Fitting a nanobody to a charged patch on an acetyltransferase

A protein surface crowded with glutamate, aspartate and arginine is awkward to bind. Water already suits these side chains, so a binder has to repay the cost of displacing it with well-placed charges, hydrogen bonds and packing. That is the problem posed by this patch of helix, strand and loop on a GNAT family acetyltransferase from Maricaulis.

Target sequence: MQTTSNHPAGIVLRRGERSDIAALTRVFYRAVREGAGPEYSTEQRAAWAPAPPEVEAWDKRLTPQAVFVAELDGAVIGFMSVKSDGYIDLAFVDPEHIGHGVAQLLYDRLEAHARETGMERLYSDASARARILFERQGWTVEAAQKPMIRGVELHNYRMSKALADED

Starting nanobody: DVQLVESGGGVVQPGGSLRLSCVASGYDSSDLGIGWYRQAPGKEREKVAHILTDGDTIYADSAKGRFTISRDESKNTVYLQMNSLRPEDTAAYYCRAYLNVRKKAYWGQGTLVTVSS

Co-folded model of the target and the binder:
């Protein structure tokens, strides 16, 4: 299923499908290992993403969620996912396409979906990089957190945004 | 600016069927994300089904397999076909439309569904 897109540089937004899962795992892996460098050490990035996730596990994780995918020249270059209660679970852009507005396009599509389906707020455990995007969208930080992942302490932020009518 | 009028509620026996209608005015129904909600006495309002501007449909677990949401663009109307009705489906049913260009939700006045023997 596809909505009409008005995006520059040939970027196409669409809903994610189960056939996308392998590509999504690879975007996640590349984004963490190659793209999170200033905010996370090599040890932290390896703990976060030691290998591309198993496709079967991510299929189960993402099937109940709404997934939004950005494509360029037929290749997936970014995605975001949201649960029915407003939790943004995953938000990643291929590191070779950072700085070209891909994250913004995905976020706008996700927020429109949330509003159409009557969600009253969005929330997330956001990485340091995702925090930058979310603050620009009017989110607030509610807590700084230090989760342990595979024995390594990382840092992220509980963040939220109320979805009030803008009339 | 968007007005919604629900109809089709009534009293029906368990196992019966009803079709609710939500007629939109002010905008084409295809430009609106439209959903059905319900509220039983003493309970919070809950989502039942949505049909989005991209045509996607979403159902609450309580509705899956029994209810179908659809759109008839020629009549500017969204329907909720409710089959295999149970006493637990008794509620006031409300139509909600979300208009993306205004970023605003609009509500109908509701239609009452009673499922009892």
């Amino acid at each position: 299923m596809q909505t009409t897109s008005n995006h520059p540089a040939g970027i196409v937004l669409r809903r994610g499908e189960r056939s996308d899962i392998a590509a999504l795992t690879r975007v996640f892996y590349r984004a963490v290992r190659e793209g999170a460098g200033p905010e996370y050490s090599t040890e932290q990035r390896a703990a976060w993403a030691p290998a591309p996730p198993e496709v079967e596990a991510w299929d189960k994780r993402l099937t109940p969620q709404a997934v939004f995918v950005a494509e360029l020249d037929g290749a997936v270059i970014g995605f975001m996912s949201v649960k029915s209660d407003g939790y943004i679970d995953l938000a990643f852009v291929d590191p070779e396409h950072i700085g070209h507005g891909v994250a913004q396009l995905l976020y706008d599509r996700l927020e429109a979906h949330a509003r159409e389906t009557g969600m009253e707020r969005l929330y997330s455990d956001a990485s340091a990089r995702a925090r930058i995007l979310f603050e620009r969208q009017g989110w607030t930080v509610e807590a700084a957190q230090k989760p342990m992942i595979r024995g390594v302490e990382l840092h992220n932020y509980r963040m939220s945004k109320a979805l009030a009518d803008e009339d | 600016d968007v007005q919604l009028v629900e109809s089709g509620g009534g009293v029906v026996q368990p196992g019966g069927s009803l079709r609710l209608s939500c007629v939109a005015s002010g905008y084409d129904s295809s430009d609106l994300g439209i959903g059905w909600y319900r509220q039983a006495p003493g309970k919070e309002r809950e989502k039942v089904a949505h049909i989005l501007t991209d045509g996607d449909t979403i159902y609450a677990d309580s509705a899956k397999g029994r209810f179908t949401i659809s759109r008839d663009e020629s009549k500017n109307t969204v329907y909720l076909q409710m089959n295999s009705l149970r006493p637990e489906d008794t509620a006031a049913y409300y139509c909600r439309a979300y208009l993306n260009v205004r970023k605003k939700a609009y509500w109908g006045q509701g239609t009452l569904v009673t499922v009892s023997s």

All structures and outcomes here are computed rather than measured. Residues are numbered sequentially along each chain, without an antibody numbering scheme. Each design is compared with the running best, initially the starting nanobody.

Imagine a design that differs only by K104→R, in the nanobody's CDR3 loop. How would its affinity compare? Prediction: roughly unchanged. The lysine only grazes target D165 and D167, while arginine rests against D167. Both are long and positive, and the closer contact brings no evident benefit, so K104 stays.

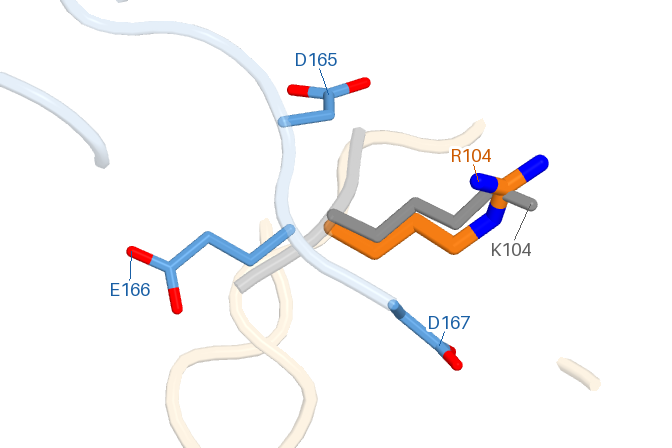
K104→R beside target D165, E166 and D167, with the old side chain gray, the new one orange and target residues blue. Each close-up shows one of several predicted models, with close polar atoms joined by dashes; a bond that most other predictions lack is treated as absent in the text.

What is the net effect on binding of R96→Q, also in CDR3? Prediction: a large loss. R96 hydrogen-bonds to the backbone of target R115 and E116, and the glutamine design cannot be placed reliably on the target. A shorter, neutral side chain probably cannot replace arginine as a donor to those carbonyls.

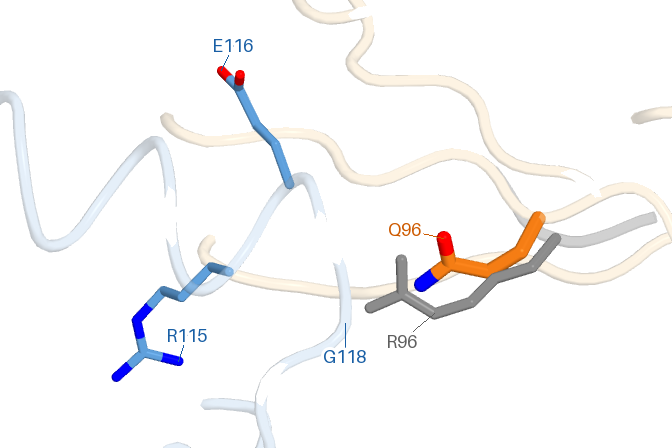
R96→Q with target R115, E116 and G118.

Would K104→N impair recognition of the target? Prediction: yes, severely. The asparagine design has no dependable pose, a surprise that the lysine's faint contacts with target D165 and D167 do not explain. Since arginine is tolerated, the lost length or the lost charge could be responsible.

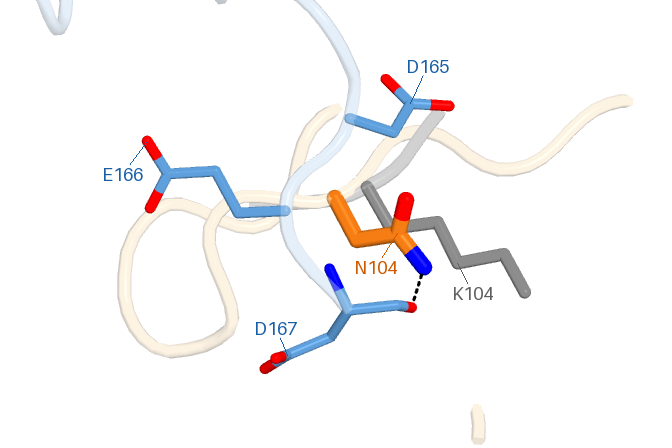
K104→N near target D165, E166 and D167.

Is the A105→R design, altered in CDR3, a weaker or stronger partner? Prediction: apparently neither. Alanine hardly reaches target D165, whereas arginine forms a salt bridge with it and a hydrogen bond through its own backbone. Elsewhere, binder H50 gains a hydrogen bond to the backbone of target E116, while binder N100 loses its bond to E116. These changes may cancel, and the mutation is not kept.

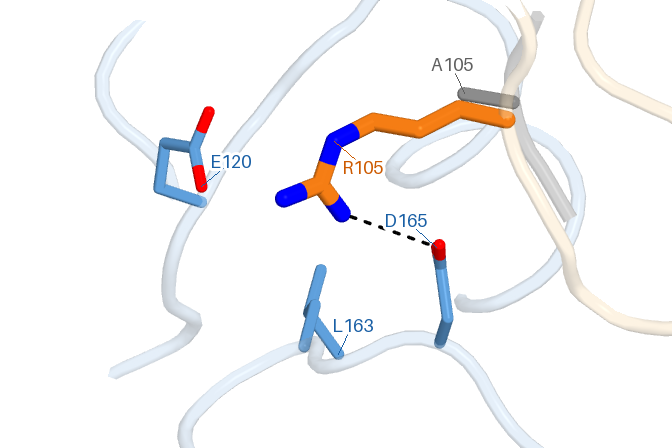
A105→R with target E120, L163 and D165.

True or false: N100→F in CDR3 would outperform the running best? Prediction: false, it would bind less well. N100 lies against target E116 and hydrogen-bonds to it. Phenylalanine is bulkier and its ring cannot make that bond, which may be why this design finds no convincing position on the target.

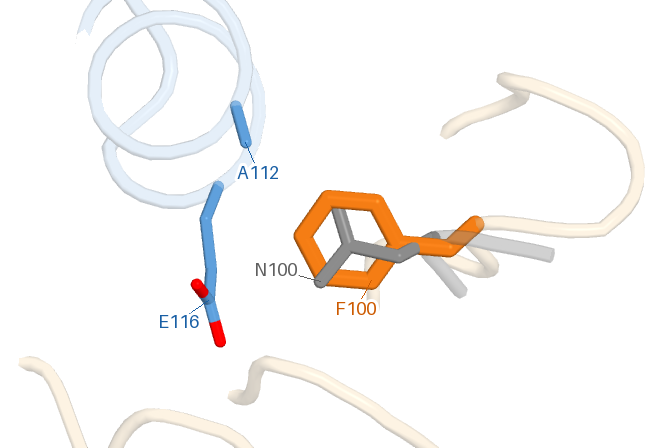
N100→F beside target A112 and E116.

After G55→D in CDR2, how well does the nanobody bind? Prediction: probably less well than before. G55 has no consistent target contact and the mutant's placement is uncertain, so contacts offer no explanation. The loop may need glycine's backbone freedom, or may resist another negative charge between its own D54 and D56.

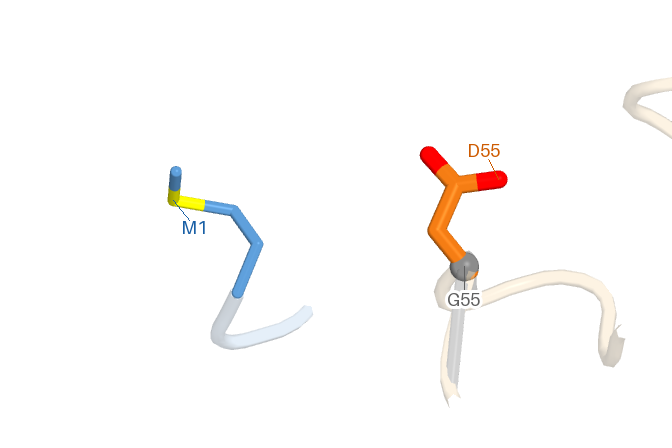
G55→D near target M1.

Suppose the only mutation is A105→S. How would affinity compare? Prediction: higher than that of the running best. Where alanine just brushes target D165, serine hydrogen-bonds to it through both backbone and side chain. Arginine also engages D165, but serine does so without costing a bond elsewhere, which suggests that a small hydroxyl fits more easily. This design becomes the running best.

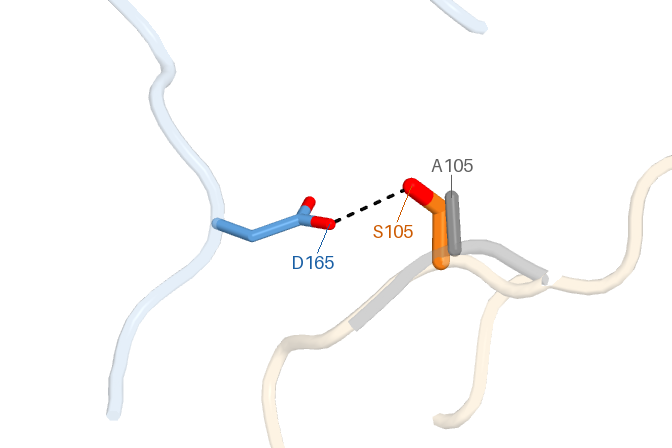
A105→S beside target D165.

What does Y98→F in CDR3 do to binding overall? Prediction: a net gain. Either ring lies against target R115 and E116, so that packing does not need tyrosine's hydroxyl. With it gone, binder K103 gains a salt bridge to target E111, perhaps because the loop settles a little differently. F98 is carried forward with S105.

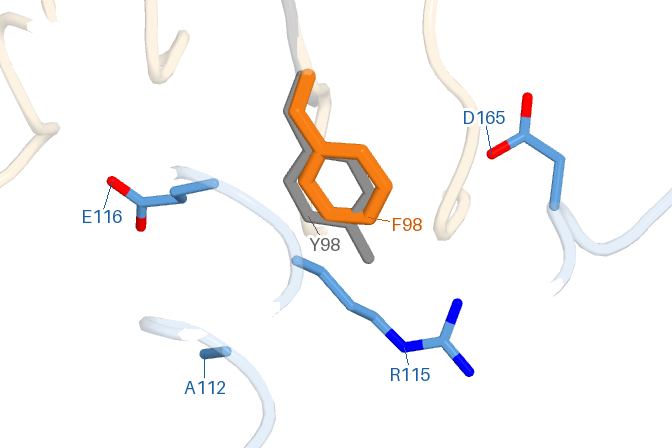
Y98→F with target A112, R115, E116 and D165.

Is it true that K104→Q would impair recognition? Prediction: no, recognition stays steady. Glutamine trades the lysine's glancing contacts with target D165, E166 and D167 for a hydrogen bond to the E166 backbone. Charge therefore looks dispensable here, at least in this background, and asparagine's shortness becomes the likelier reason for its poor showing. K104 remains.

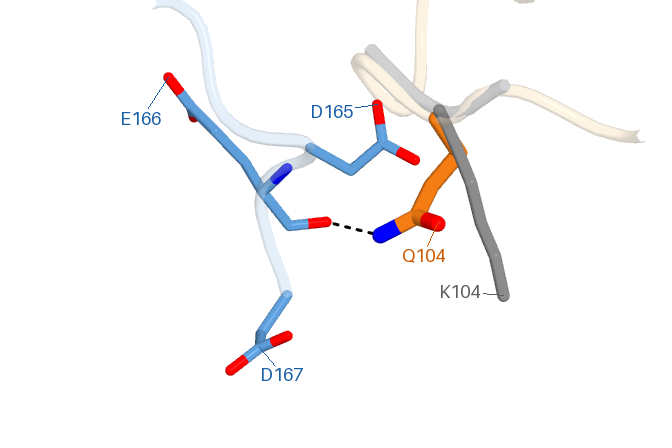
K104→Q near target D165, E166 and D167.

Does L52→T in CDR2 make a weaker or stronger partner? Prediction: stronger, it appears. Leucine presses against target E116 and T117, while threonine only skims these two, R109 and H113. Meanwhile binder K47 gains a hydrogen bond to the backbone of target G118, and binder D56 now packs against target R15. The smaller residue may let other parts of the nanobody sit closer. T52 joins the running best.

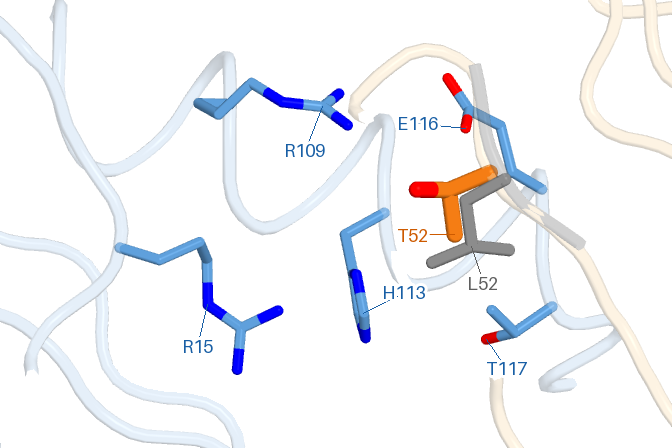
L52→T with target R15, R109, H113, E116 and T117.

True or false: I58→V in CDR2 would bind better than the running best? Prediction: false, the two would tie. Both side chains rest on target T117, and binder T52 gains packing against target E116. Isoleucine's extra carbon seems to matter little, and I58 stays.

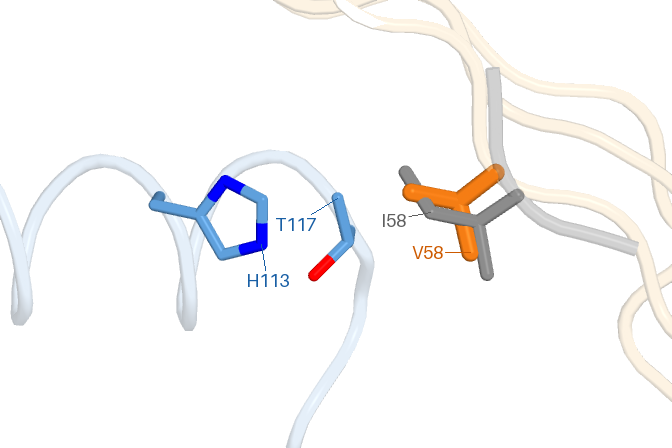
I58→V beside target H113 and T117.

How well does the nanobody bind after D54→K in CDR2? Prediction: probably far less well. D54 forms a salt bridge with target R109, and the lysine design has no trustworthy pose. Reversing the charge presumably turns an attraction into a repulsion.

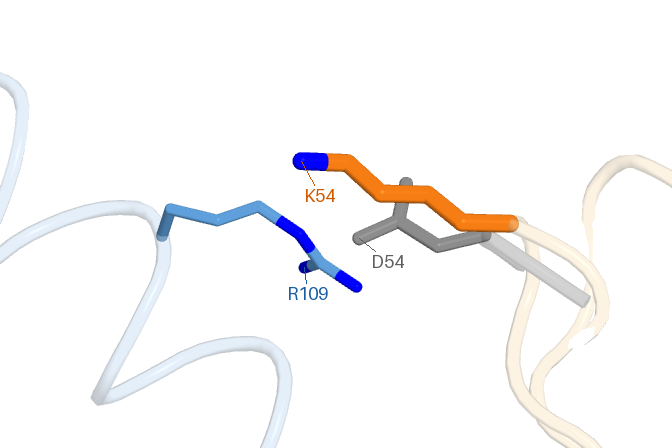
D54→K near target R109, with the variant laid onto the earlier design's pose.

Picture the running best with R102→L in CDR3. How would its affinity compare? Prediction: about the same. Although R102 forms a salt bridge with target D167 in the starting design, by now it merely grazes target E166, as does leucine. Binder N100 picks up packing against target A112. The charge appears unnecessary, but without an advantage the mutation is set aside.

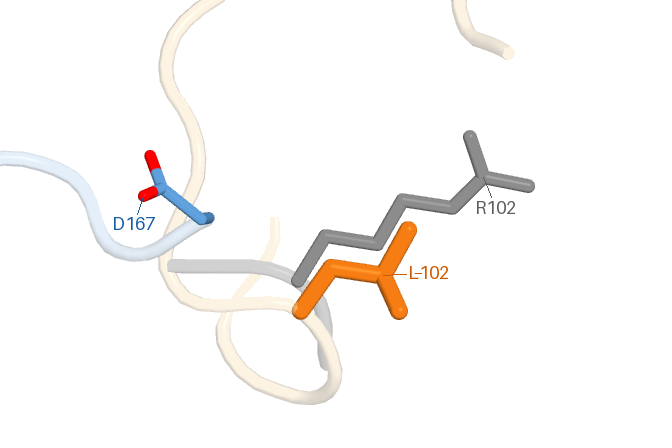
R102→L near target D167.

What is the net effect on binding of D28→S in CDR1? Prediction: essentially none. Neither residue keeps any regular contact with the target, so this position probably lies outside the interface. Binder I58 gains packing against target H113 to no evident effect, and the running best is unchanged.

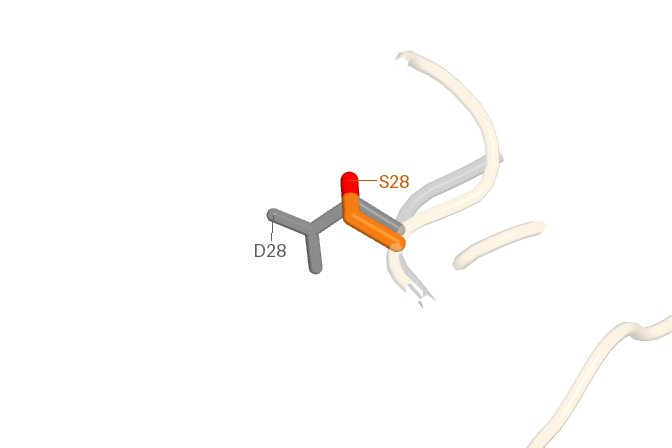
D28→S, with no target residue close enough to be drawn.

Would T52→Y harm recognition of the target? Prediction: yes, greatly. Threonine sits lightly beside target R109, H113, E116 and T117, but with tyrosine no reliable complex emerges. The order of threonine, then leucine, then tyrosine suggests that there is little room for bulk here.

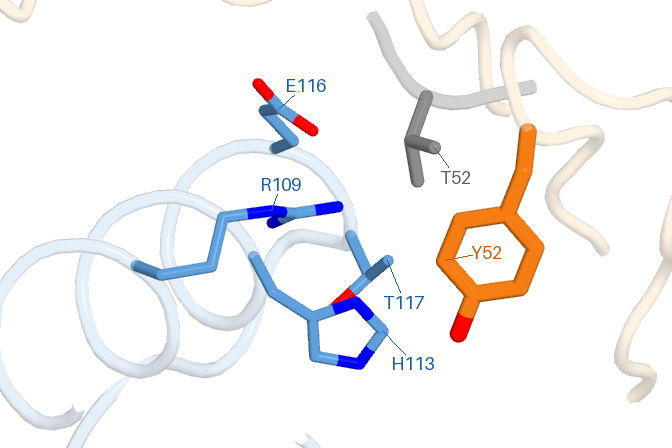
T52→Y with target R109, H113, E116 and T117.

Is the T53→N design, changed in CDR2, a weaker or stronger partner? Prediction: much weaker, it appears. T53 packs against target E116 and hydrogen-bonds to it through both backbone and hydroxyl. Asparagine scarcely meets E116, and binder K103 also loses its salt bridge to target E166. Being polar seems insufficient when the donor sits in a different place.

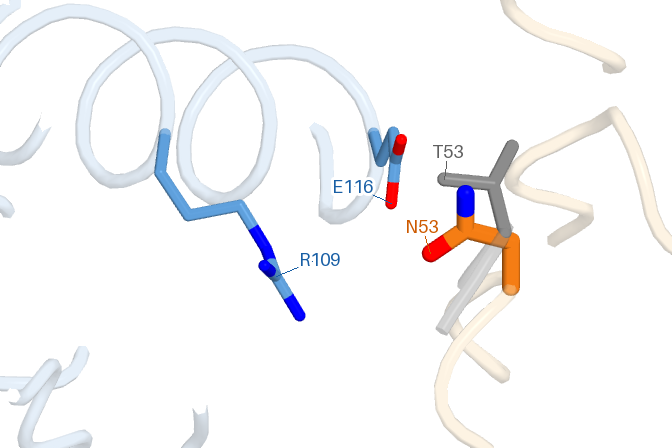
T53→N beside target R109 and E116.

True or false: K103→Y in CDR3 would outperform the running best? Prediction: false, it would bind far more weakly. K103 forms salt bridges with target E111 and E166, despite lying near the positive R115. Tyrosine keeps the backbone hydrogen bond to E166 and packs against R115 and E166, but both bridges disappear, as do binder R96's bonds to the target backbone. Fresh contacts from binder T52, F98 and N100 apparently cannot compensate.

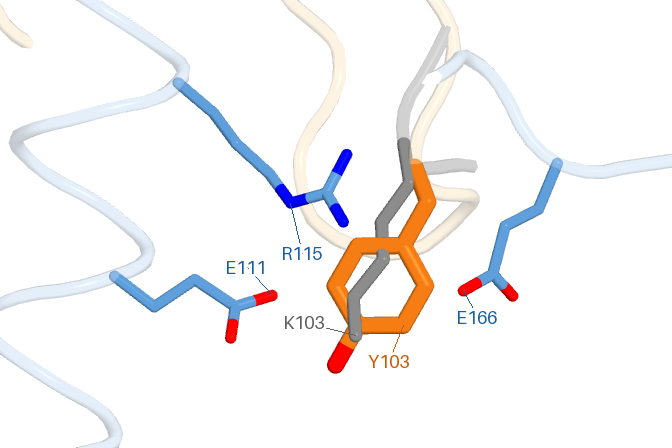
K103→Y with target E111, R115 and E166.

After T53→G, how well does the nanobody bind? Prediction: probably much less well. Glycine makes only slight contact with target M1 and E116, losing both of threonine's hydrogen bonds to E116. Binder N100 also lets go of E116 and packs against target A112, while binder D56 loses its packing on target R15. Together with the asparagine result, this suggests that threonine's shape and hydroxyl help organize the surrounding interface.

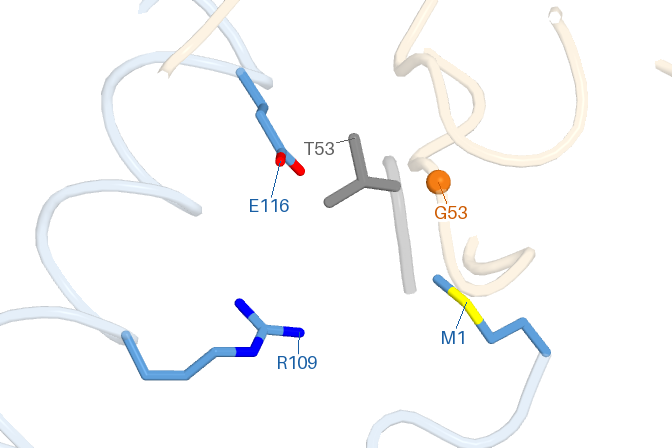
T53→G with target M1, R109 and E116.

The best design overall carries L52→T, Y98→F and A105→S. It has a confidently modelled interface and is predicted to bind far better than the starting nanobody.

Final sequence: DVQLVESGGGVVQPGGSLRLSCVASGYDSSDLGIGWYRQAPGKEREKVAHITTDGDTIYADSAKGRFTISRDESKNTVYLQMNSLRPEDTAAYYCRAFLNVRKKSYWGQGTLVTVSS

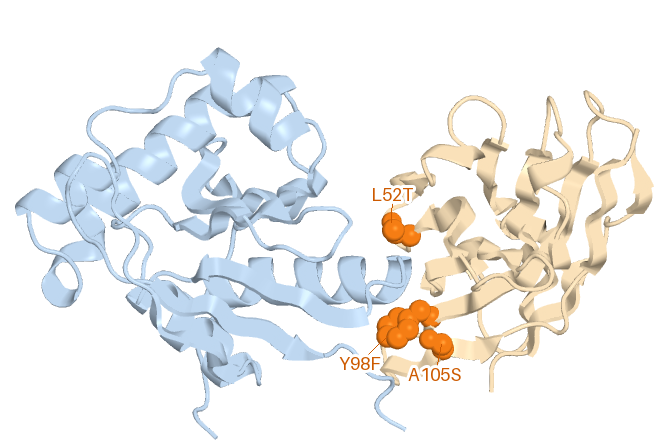
The final complex, with the target pale blue, the binder pale orange and the side chains that differ from the start as orange spheres.

The predictions favor a binder that surrounds target E116 and its neighbors with precisely placed groups. Binder T53 and N100 hydrogen-bond to that glutamate, R96 reaches the backbone of target R115 and E116, and an aromatic ring at binder position 98, preferably phenylalanine, lies against both. Binder K47, H50 and I58 cover the adjoining target T117 and G118.

Around that center, the predictions favor matched charges: binder D54 opposite target R109, binder D56 opposite target R15, and binder K103 between target E111 and E166. Small residues do best at binder positions 52 and 105, where threonine seems to leave room and serine bonds to target D165. Binder position 104 accepts the longer polar side chains tried, and positions 28, 58 and 102 each tolerate the one mutation tested.

The changes to avoid in the binder, by these predictions, are bulky rings at 52, 100 or 103, a reversed charge at 54, aspartate at 55, asparagine at 104, and any swap that gives up the hydrogen bonds of T53 or R96, even for another polar residue.